Target, thiamine-phosphate synthase: MYQPEFPPVPFRLGLYPVVDSVQWIERLLDAGVRTLQLRIKDQRDEEVEADVVAAIALGRRYNARLFINDYWRLAIKHQAYGVHLGQEDLQATDLSTIRAAGLRLGVSTHDDMEIDVALAARPSYIALGHVFPTQTKQMPSAPQGLEQLARHVERLADYPTVAIGGISLARAPAVIATGVGSIAVVSAITQAADWRLATAQLLEIAGVGDE

Starting design, a 71-residue minibinder: MLPAFRLRPRPGHWVRYRFRLRNAAGEEIELPFATRDPRTFRRRARRARAVIRWLERRGFALQEASARPLR

In silico complex, binder last:
Amino acid sequence: MYQPEFPPVPFRLGLYPVVDSVQWIERLLDAGVRTLQLRIKDQRDEEVEADVVAAIALGRRYNARLFINDYWRLAIKHQAYGVHLGQEDLQATDLSTIRAAGLRLGVSTHDDMEIDVALAARPSYIALGHVFPTQTKQMPSAPQGLEQLARHVERLADYPTVAIGGISLARAPAVIATGVGSIAVVSAITQAADWRLATAQLLEIAGVGDE
Amino acid sequence: MLPAFRLRPRPGHWVRYRFRLRNAAGEEIELPFATRDPRTFRRRARRARAVIRWLERRGFALQEASARPLR
């Protein structure tokens, strides 16, 4: 049963791009994306604060669900829609301050043990990854594949889930067919020859079966 | 629409559905779908049909639609 201790999100978030620049945030919002994440790596809070502020402002302007990756102090300070954390930060962070600030919480998971840990925090959504091989980041474990993704989706029932890791337009139909709530992509958009067309097609497949 | 959906899951009784599609270029995709929960079956079946229709509009044709119980 879905009983989050953070503000809830819909079961279907649709397409969930993850990008590392405010320019990409604005492009995707203009293209009709309404759930997305700003993910900047290996910088101090002071170095990214201006980008975080700008992304949050864009998210509010478009009435979008914009998540900030890792930088939860900045997300609280600037009243973001939500924050996304990995397993290490989940266990190292005082989640009560995030909860008190009214932010949504998303959590990355890679196996049943990490899903158990995430569920104990009762987040707004659970990300399931990585599904396929990817070169966009180092992964601590082998890709899960569609069979394991489908098993995790069945286990989690009505809990909002986001599939992530190596998802391309060609792979998206099979991912959505598992029953997962949403799909997150990075290079399928940022490295596409025609990123506007890729975004439009991904938006379409991410929403099939809604009505 | 799909005769494979006549075989329904029951609590504790998994059914695996297989949908395989191919386009003119020879590209194939298989849609994974297995469940034991009749309450979610209708939602999952509707989603599978919607994905199949989306692929058909993009030049894929359904090659296999089957269901079997798992042990």
């Amino acid at each position: 049963m879905y009983q989050p201790e953070f503000p809830p999100v819909p079961f279907r978030l649709g397409l969930y791009p993850v990008v590392d620049s405010v320019q990409w945030i604005e492009r995707l919002l203009d293209a009709g994306v309404r759930t997305l994440q700003l993910r900047i790596k290996d910088q101090r809070d002071e170095e990214v604060e201006a980008d975080v502020v700008a992304a949050i402002a864009l998210g509010r302007r478009y009435n979008a669900r914009l998540f900030i990756n890792d930088y939860w102090r900045l997300a609280i300070k600037h009243q973001a829609y939500g924050v996304h954390l990995g397993q290490e930060d989940l266990q190292a962070t005082d989640l009560s301050t995030i909860r008190a600030a009214g932010l949504r919480l998303g959590v990355s998971t890679h196996d049943d043990m990490e899903i158990d840990v995430a569920l104990a925090a009762r987040p707004s959504y659970i990300a399931l990854g990585h599904v396929f091989p990817t070169q966009t980041k180092q992964m601590p474990s082998a890709p899960q594949g569609l069979e394991q993704l489908a098993r995790h989706v069945e286990r989690l029932a009505d809990y909002p889930t986001v599939a992530i890791g190596g998802i391309s337009l060609a792979r998206a139909p099979a991912v959505i067919a598992t029953g997962v709530g949403s799909i997150a992509v990075v290079s399928a958009i940022t490295q596409a020859a025609d990123w506007r067309l890729a975004t439009a097609q991904l938006l379409e497949i991410a929403g099939v079966g809604d009505e | 629409m799909l005769p494979a959906f006549r075989l329904r899951p029951r609590p504790g009784h998994w059914v695996r559905y297989r949908f395989r599609l191919r386009n003119a270029a020879g590209e194939e995709i298989e849609l994974p779908f297995a469940t034991r929960d009749p309450r979610t079956f209708r939602r999952r079946a509707r989603r599978a049909r919607a994905v199949i229709r989306w692929l058909e509009r993009r030049g894929f044709a359904l090659q296999e639609a089957s269901a079997r119980p798992l042990r």

The site on the target is mostly helical. Its nonpolar residues include Leu146, Ala150, Pro173, Ala174, Ile176, Ala177, Ile205 and Val208. Its charged residues include the acidic Glu147, Glu154, Asp158 and Glu204 and the basic Arg12 and Arg151. The binder meets it mainly with its second strand and its helix.

Every structure and binding effect here is predicted by computation, and none is an experimental finding. Each variant is compared with the reference, the best design so far, which is initially the starting design.

## Variant 1: Val51Leu

Computed scoring of Val51Leu against the target places it far below the reference. Val51, on the binder's helix, rests against target Pro173, Ile176 and Ala177. Leucine keeps these contacts and also reaches target Ile205 and Val208, but binder Ile29 loses target Pro173 and Ala174, and binder Pro32 loses Ala174. The longer side chain probably overfills its space and unsettles the neighbouring strand.

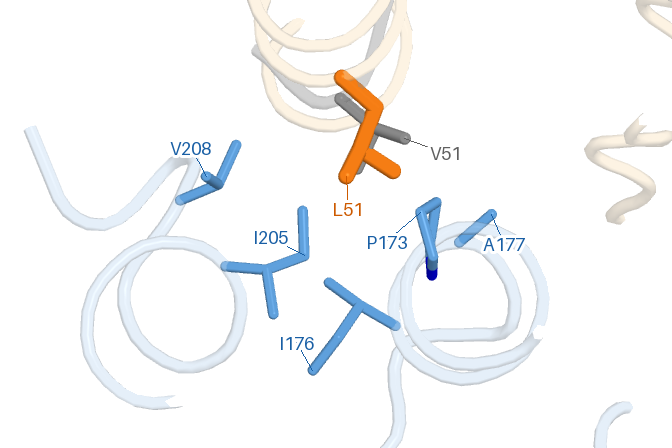
Val51Leu with target Pro173, Ile176, Ala177, Ile205 and Val208, showing the old side chain in gray, the new one in orange and target residues in blue. Dashes in these pictures mark polar contacts in a single prediction; some don't hold up in repeat predictions, and the text doesn't count them.

## Variant 2: Arg58Met

The predicted effect of Arg58Met on binding is strongly negative. Arg58, further along the helix, only grazes target Gln201 and Glu204. Methionine holds no lasting contact, and binder Pro32 loses target Ala174. These small changes hardly explain the size of the drop, though a positive charge near Glu204 may matter even without close pairing.

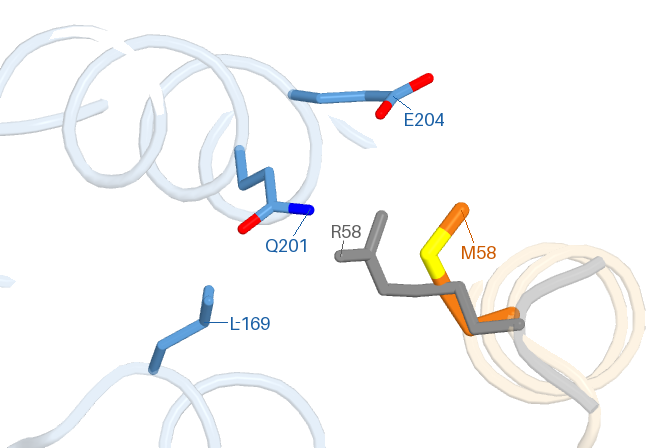
Arg58Met with target Leu169, Gln201 and Glu204.

## Variant 3: Ala65Val

For this binder, Ala65Val is predicted to be about binding-neutral. The position lies on the third strand, where neither residue keeps contact with the target. Valine generally suits strands, but that brings no evident advantage here.

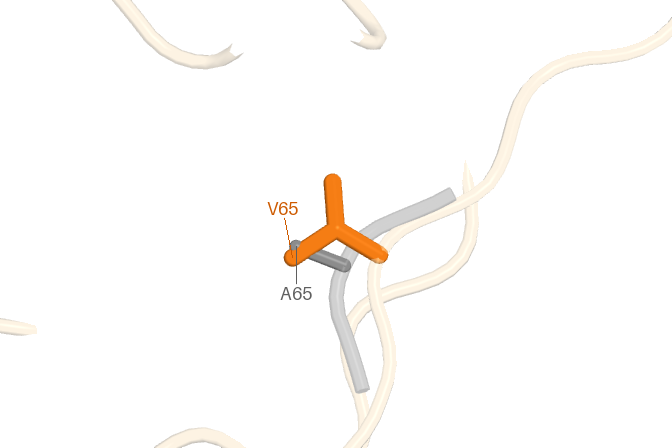
Ala65Val, with no target residue close enough to draw.

## Variant 4: Pro32Glu

If the binder carries Pro32Glu, it is expected to bind the target far less strongly. Pro32, on the second strand, lies against target Leu146, Ala174 and Thr178. With glutamate, the binder cannot be placed on the target with confidence, so there are no new contacts to interpret. A plausible cause is the cost of pressing a carboxylate onto a largely nonpolar patch near target Glu147.

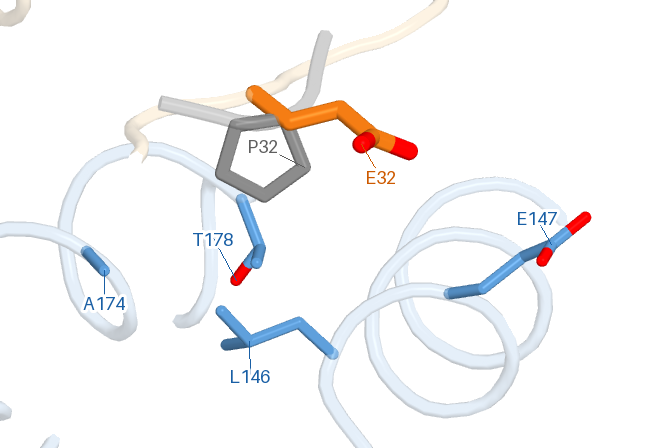
Pro32Glu with target Leu146, Glu147, Ala174 and Thr178.

## Variant 5: Leu55Trp

The prediction for Leu55Trp places it far below the reference. Leu55, on the helix, sits against target Pro173, and the tryptophan variant has no reliable bound arrangement. The indole ring may be too bulky for this spot, although the uncertain structure cannot confirm that.

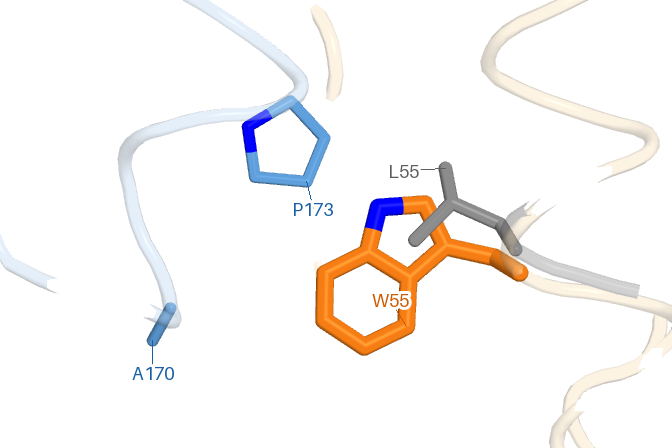
Leu55Trp with target Ala170 and Pro173.

## Variant 6: Ala34Leu

The modelled effect of Ala34Leu on binding is positive. Ala34, on the second strand, only brushes target Glu154, whereas leucine settles against target Ala150. A small target residue leaves room above it, and leucine probably fills that room and buries more nonpolar surface. The backbone of binder Asp37 also gains a hydrogen bond to target Glu154, while binder Arg16 comes near the similarly charged target Arg151. Ala34Leu is carried forward in the new reference.

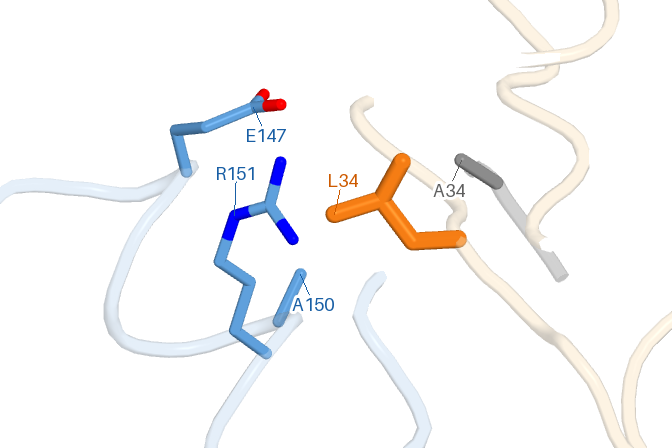
Ala34Leu with target Glu147, Ala150 and Arg151.

## Variant 7: Arg44Asn

In the model, Arg44Asn neither clearly helps nor hinders binding. Arg44, on the helix, forms a salt bridge with target Glu154, while asparagine only skims target Glu154, Thr178 and Gly179. The Asp37 hydrogen bond also goes. New contacts may compensate: binder Arg39 pairs with target Asp158, binder Thr40 meets target Glu154, and binder Arg43 meets target Phe11. The reference keeps Arg44.

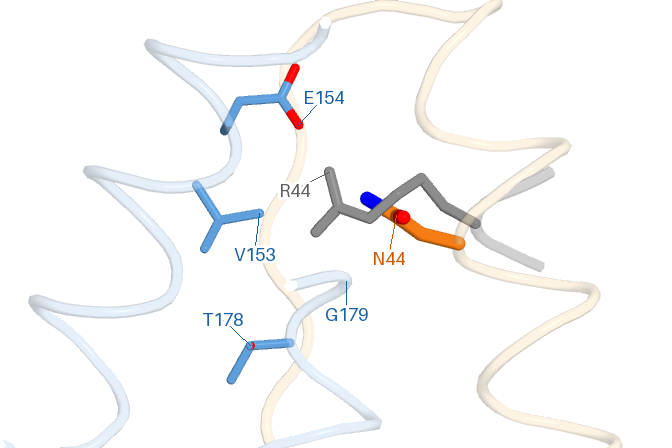
Arg44Asn with target Val153, Glu154, Thr178 and Gly179.

## Variant 8: Trp14Leu

With Trp14Leu, the binder is expected to bind about as strongly as the reference. Both side chains lean on target Glu154 from a loop, so the aromatic ring appears dispensable. Binder Thr35 and Asp37 lose their hydrogen bonds to Glu154, but gains elsewhere, including a salt bridge from binder Arg18 to target Glu147, may offset this. The mutation is not kept.

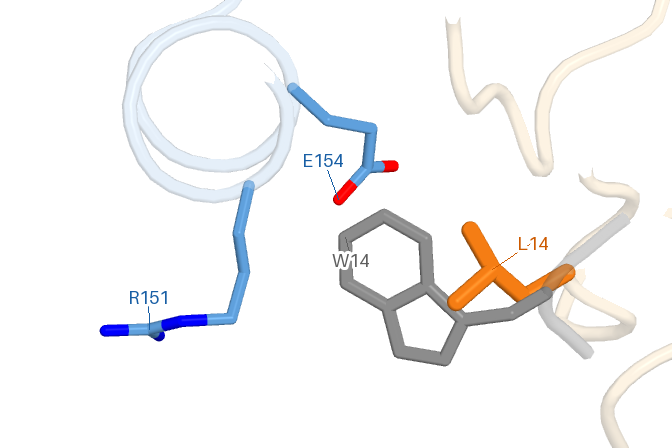
Trp14Leu with target Arg151 and Glu154.

## Variant 9: Phe33Arg

Computed scoring places Phe33Arg below the reference. Phe33, on the second strand, makes only slight contact with target Ala177, and arginine makes none that persists. Binder Arg43 gains a hydrogen bond to the backbone of target Ala157, but binder Trp14 and Asp37 lose their packing and hydrogen bond, respectively, with target Glu154. Phenylalanine may matter indirectly, by supporting the binder's shape.

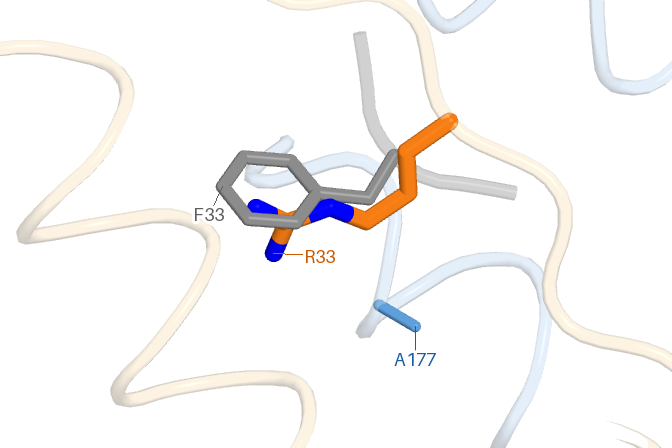
Phe33Arg with target Ala177.

## Variant 10: Thr35Leu

The predicted effect of Thr35Leu on binding is negative. Thr35, on the same strand, hydrogen-bonds to target Glu154. Leucine has no hydroxyl and scarcely reaches that residue. On the helix, binder Arg47 stops packing against target Ile176, and binder Ala50 loses target Val208. A small polar side chain seems the better partner for this carboxylate, and may also help seat the binder.

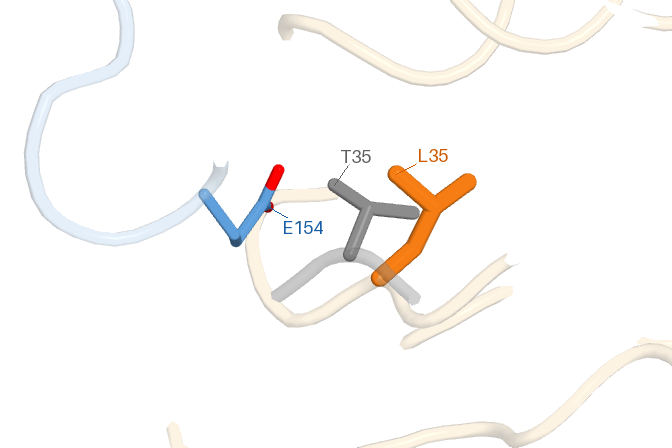
Thr35Leu with target Glu154.

## Variant 11: Pro32Ala

For this binder, Pro32Ala is predicted to help binding. Proline lies against target Leu146 and Ala174 in the reference, whereas alanine only lightly touches target Ala177 and Thr178. Binder Phe33 now rests on target Thr178, and binder Thr40 hydrogen-bonds to target Glu154. Binder Asp37 loses both its hydrogen bond and its unfavorable charge proximity to Glu154, and binder Ala50 loses target Val208.

Removing proline's ring may let the strand settle more comfortably. Glutamate removes the ring too, but its size and charge presumably outweigh any benefit. Pro32Ala joins Ala34Leu in the reference.

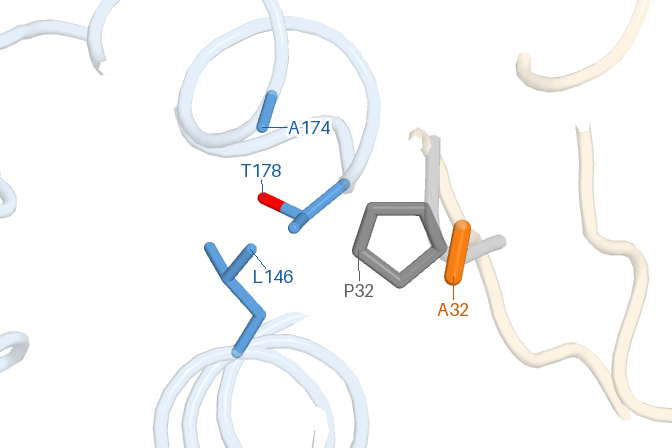
Pro32Ala with target Leu146, Ala174 and Thr178.

## Variant 12: Arg68Glu

If Arg68Glu is introduced, the binder is expected to bind about as strongly as before. Neither residue engages the target from this third-strand position, which probably explains why even a charge reversal passes with little effect.

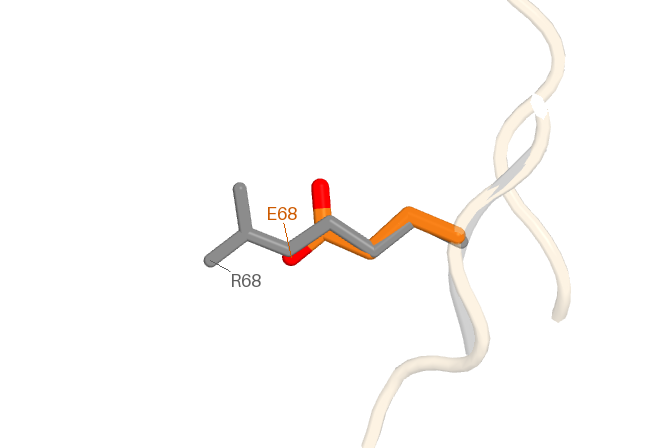
Arg68Glu, with no target residue near enough to show.

## Variant 13: Thr40Gln

The prediction for Thr40Gln places it roughly level with the reference. Thr40, on the helix, both touches and hydrogen-bonds to target Glu154. Glutamine keeps only the packing, and binder Asp37 again sits near Glu154. This hydrogen bond appears to contribute little on balance, and the reference is unchanged.

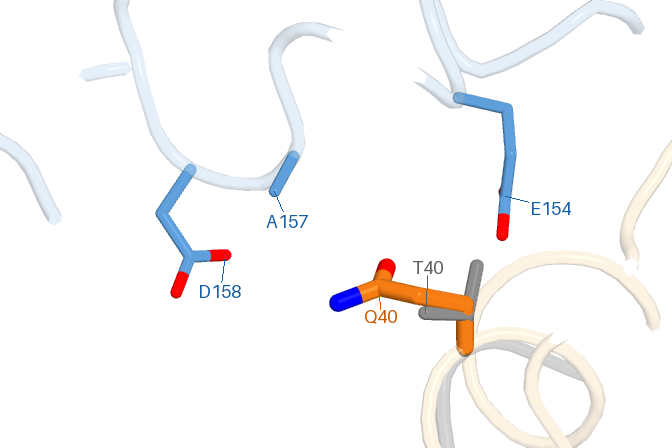
Thr40Gln with target Glu154, Ala157 and Asp158.

## Variant 14: Asp37Asn

The computed effect of Asp37Asn on binding is about neutral. Both residues make only glancing contact with target Glu154 from a loop. Removing a negative charge could relieve repulsion, but there is probably little to relieve in this reference. Asp37 stays.

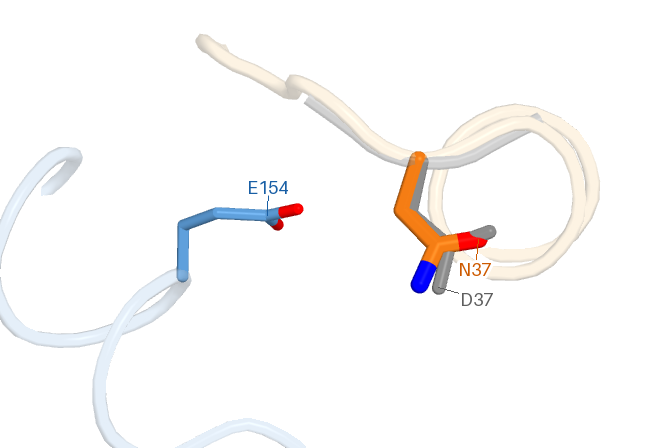
Asp37Asn with target Glu154.

## Variant 15: Ser66Thr

Ser66Thr is modelled as essentially binding-neutral. It adds a methyl group on the third strand, where neither serine nor threonine has a stable target contact, and it is not carried forward.

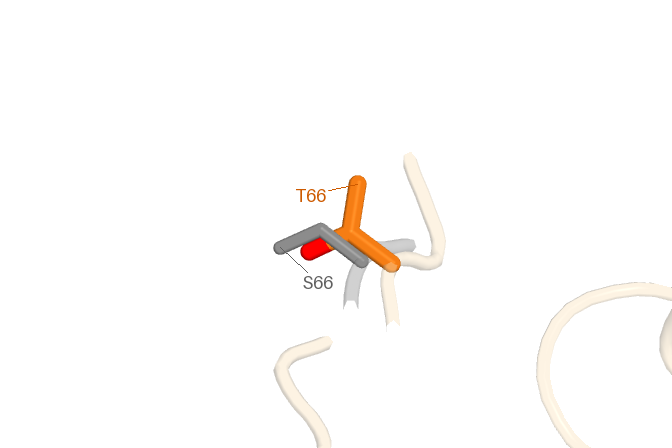
Ser66Thr, with no target residue within drawing range.

## Variant 16: Arg58Lys

With Arg58Lys, the binder is expected to bind about as strongly as the reference. By this point Arg58 forms a salt bridge with target Glu204, and lysine preserves it. Together with the large predicted loss for methionine in an earlier reference, this suggests that positive charge matters more here than the group carrying it. Arg58 is retained.

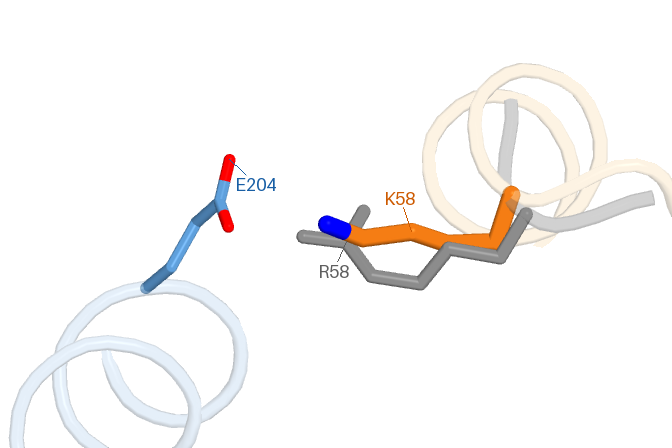
Arg58Lys with target Glu204.

## The resulting design

The best design overall carries Pro32Ala and Ala34Leu. It is predicted to bind far better than the starting design, and its interface is modelled with confidence.

Final sequence: MLPAFRLRPRPGHWVRYRFRLRNAAGEEIELAFLTRDPRTFRRRARRARAVIRWLERRGFALQEASARPLR

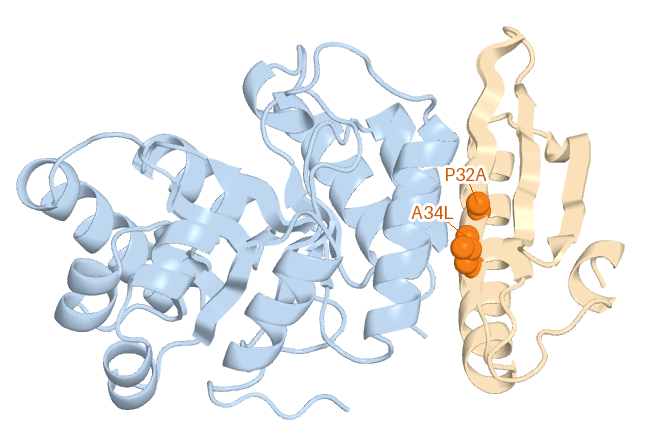
The whole final complex, with the target in pale blue, the binder in pale orange and the side chains that differ from the start as orange spheres.

## What this target wants

The predictions favor closely fitted nonpolar side chains over target Pro173, Ala174, Ile176 and Ala177, a patch covered by binder Ile29, Leu31, Val51 and Leu55. Binder Trp54 extends the cover to target Ile205 and Val208. Extra bulk is strongly disfavored in the two cases tried, leucine at 51 and tryptophan at 55.

On the second strand, the predictions favor a small, uncharged alanine at 32, phenylalanine at 33 against target Thr178, and leucine at 34, which ends up across target Glu147, Ala150 and Arg151. Glutamate at 32 and arginine at 33 are to be avoided.

Around the acidic rim, they favor a hydrogen-bonding threonine at 35 for target Glu154 and arginine or lysine at 58 for target Glu204, over the nonpolar replacements tried. Binder Arg16 and Arg43 pair with target Glu147 and Asp158, and binder Arg47 hydrogen-bonds to the backbone of target Ile176 and Val180, though these three positions, like 29, 31 and 54, are untested. Binder positions 14, 37, 40 and 44 each tolerate the one substitution tried, and the third-strand mutations at 65, 66 and 68 offer no clear predicted gain.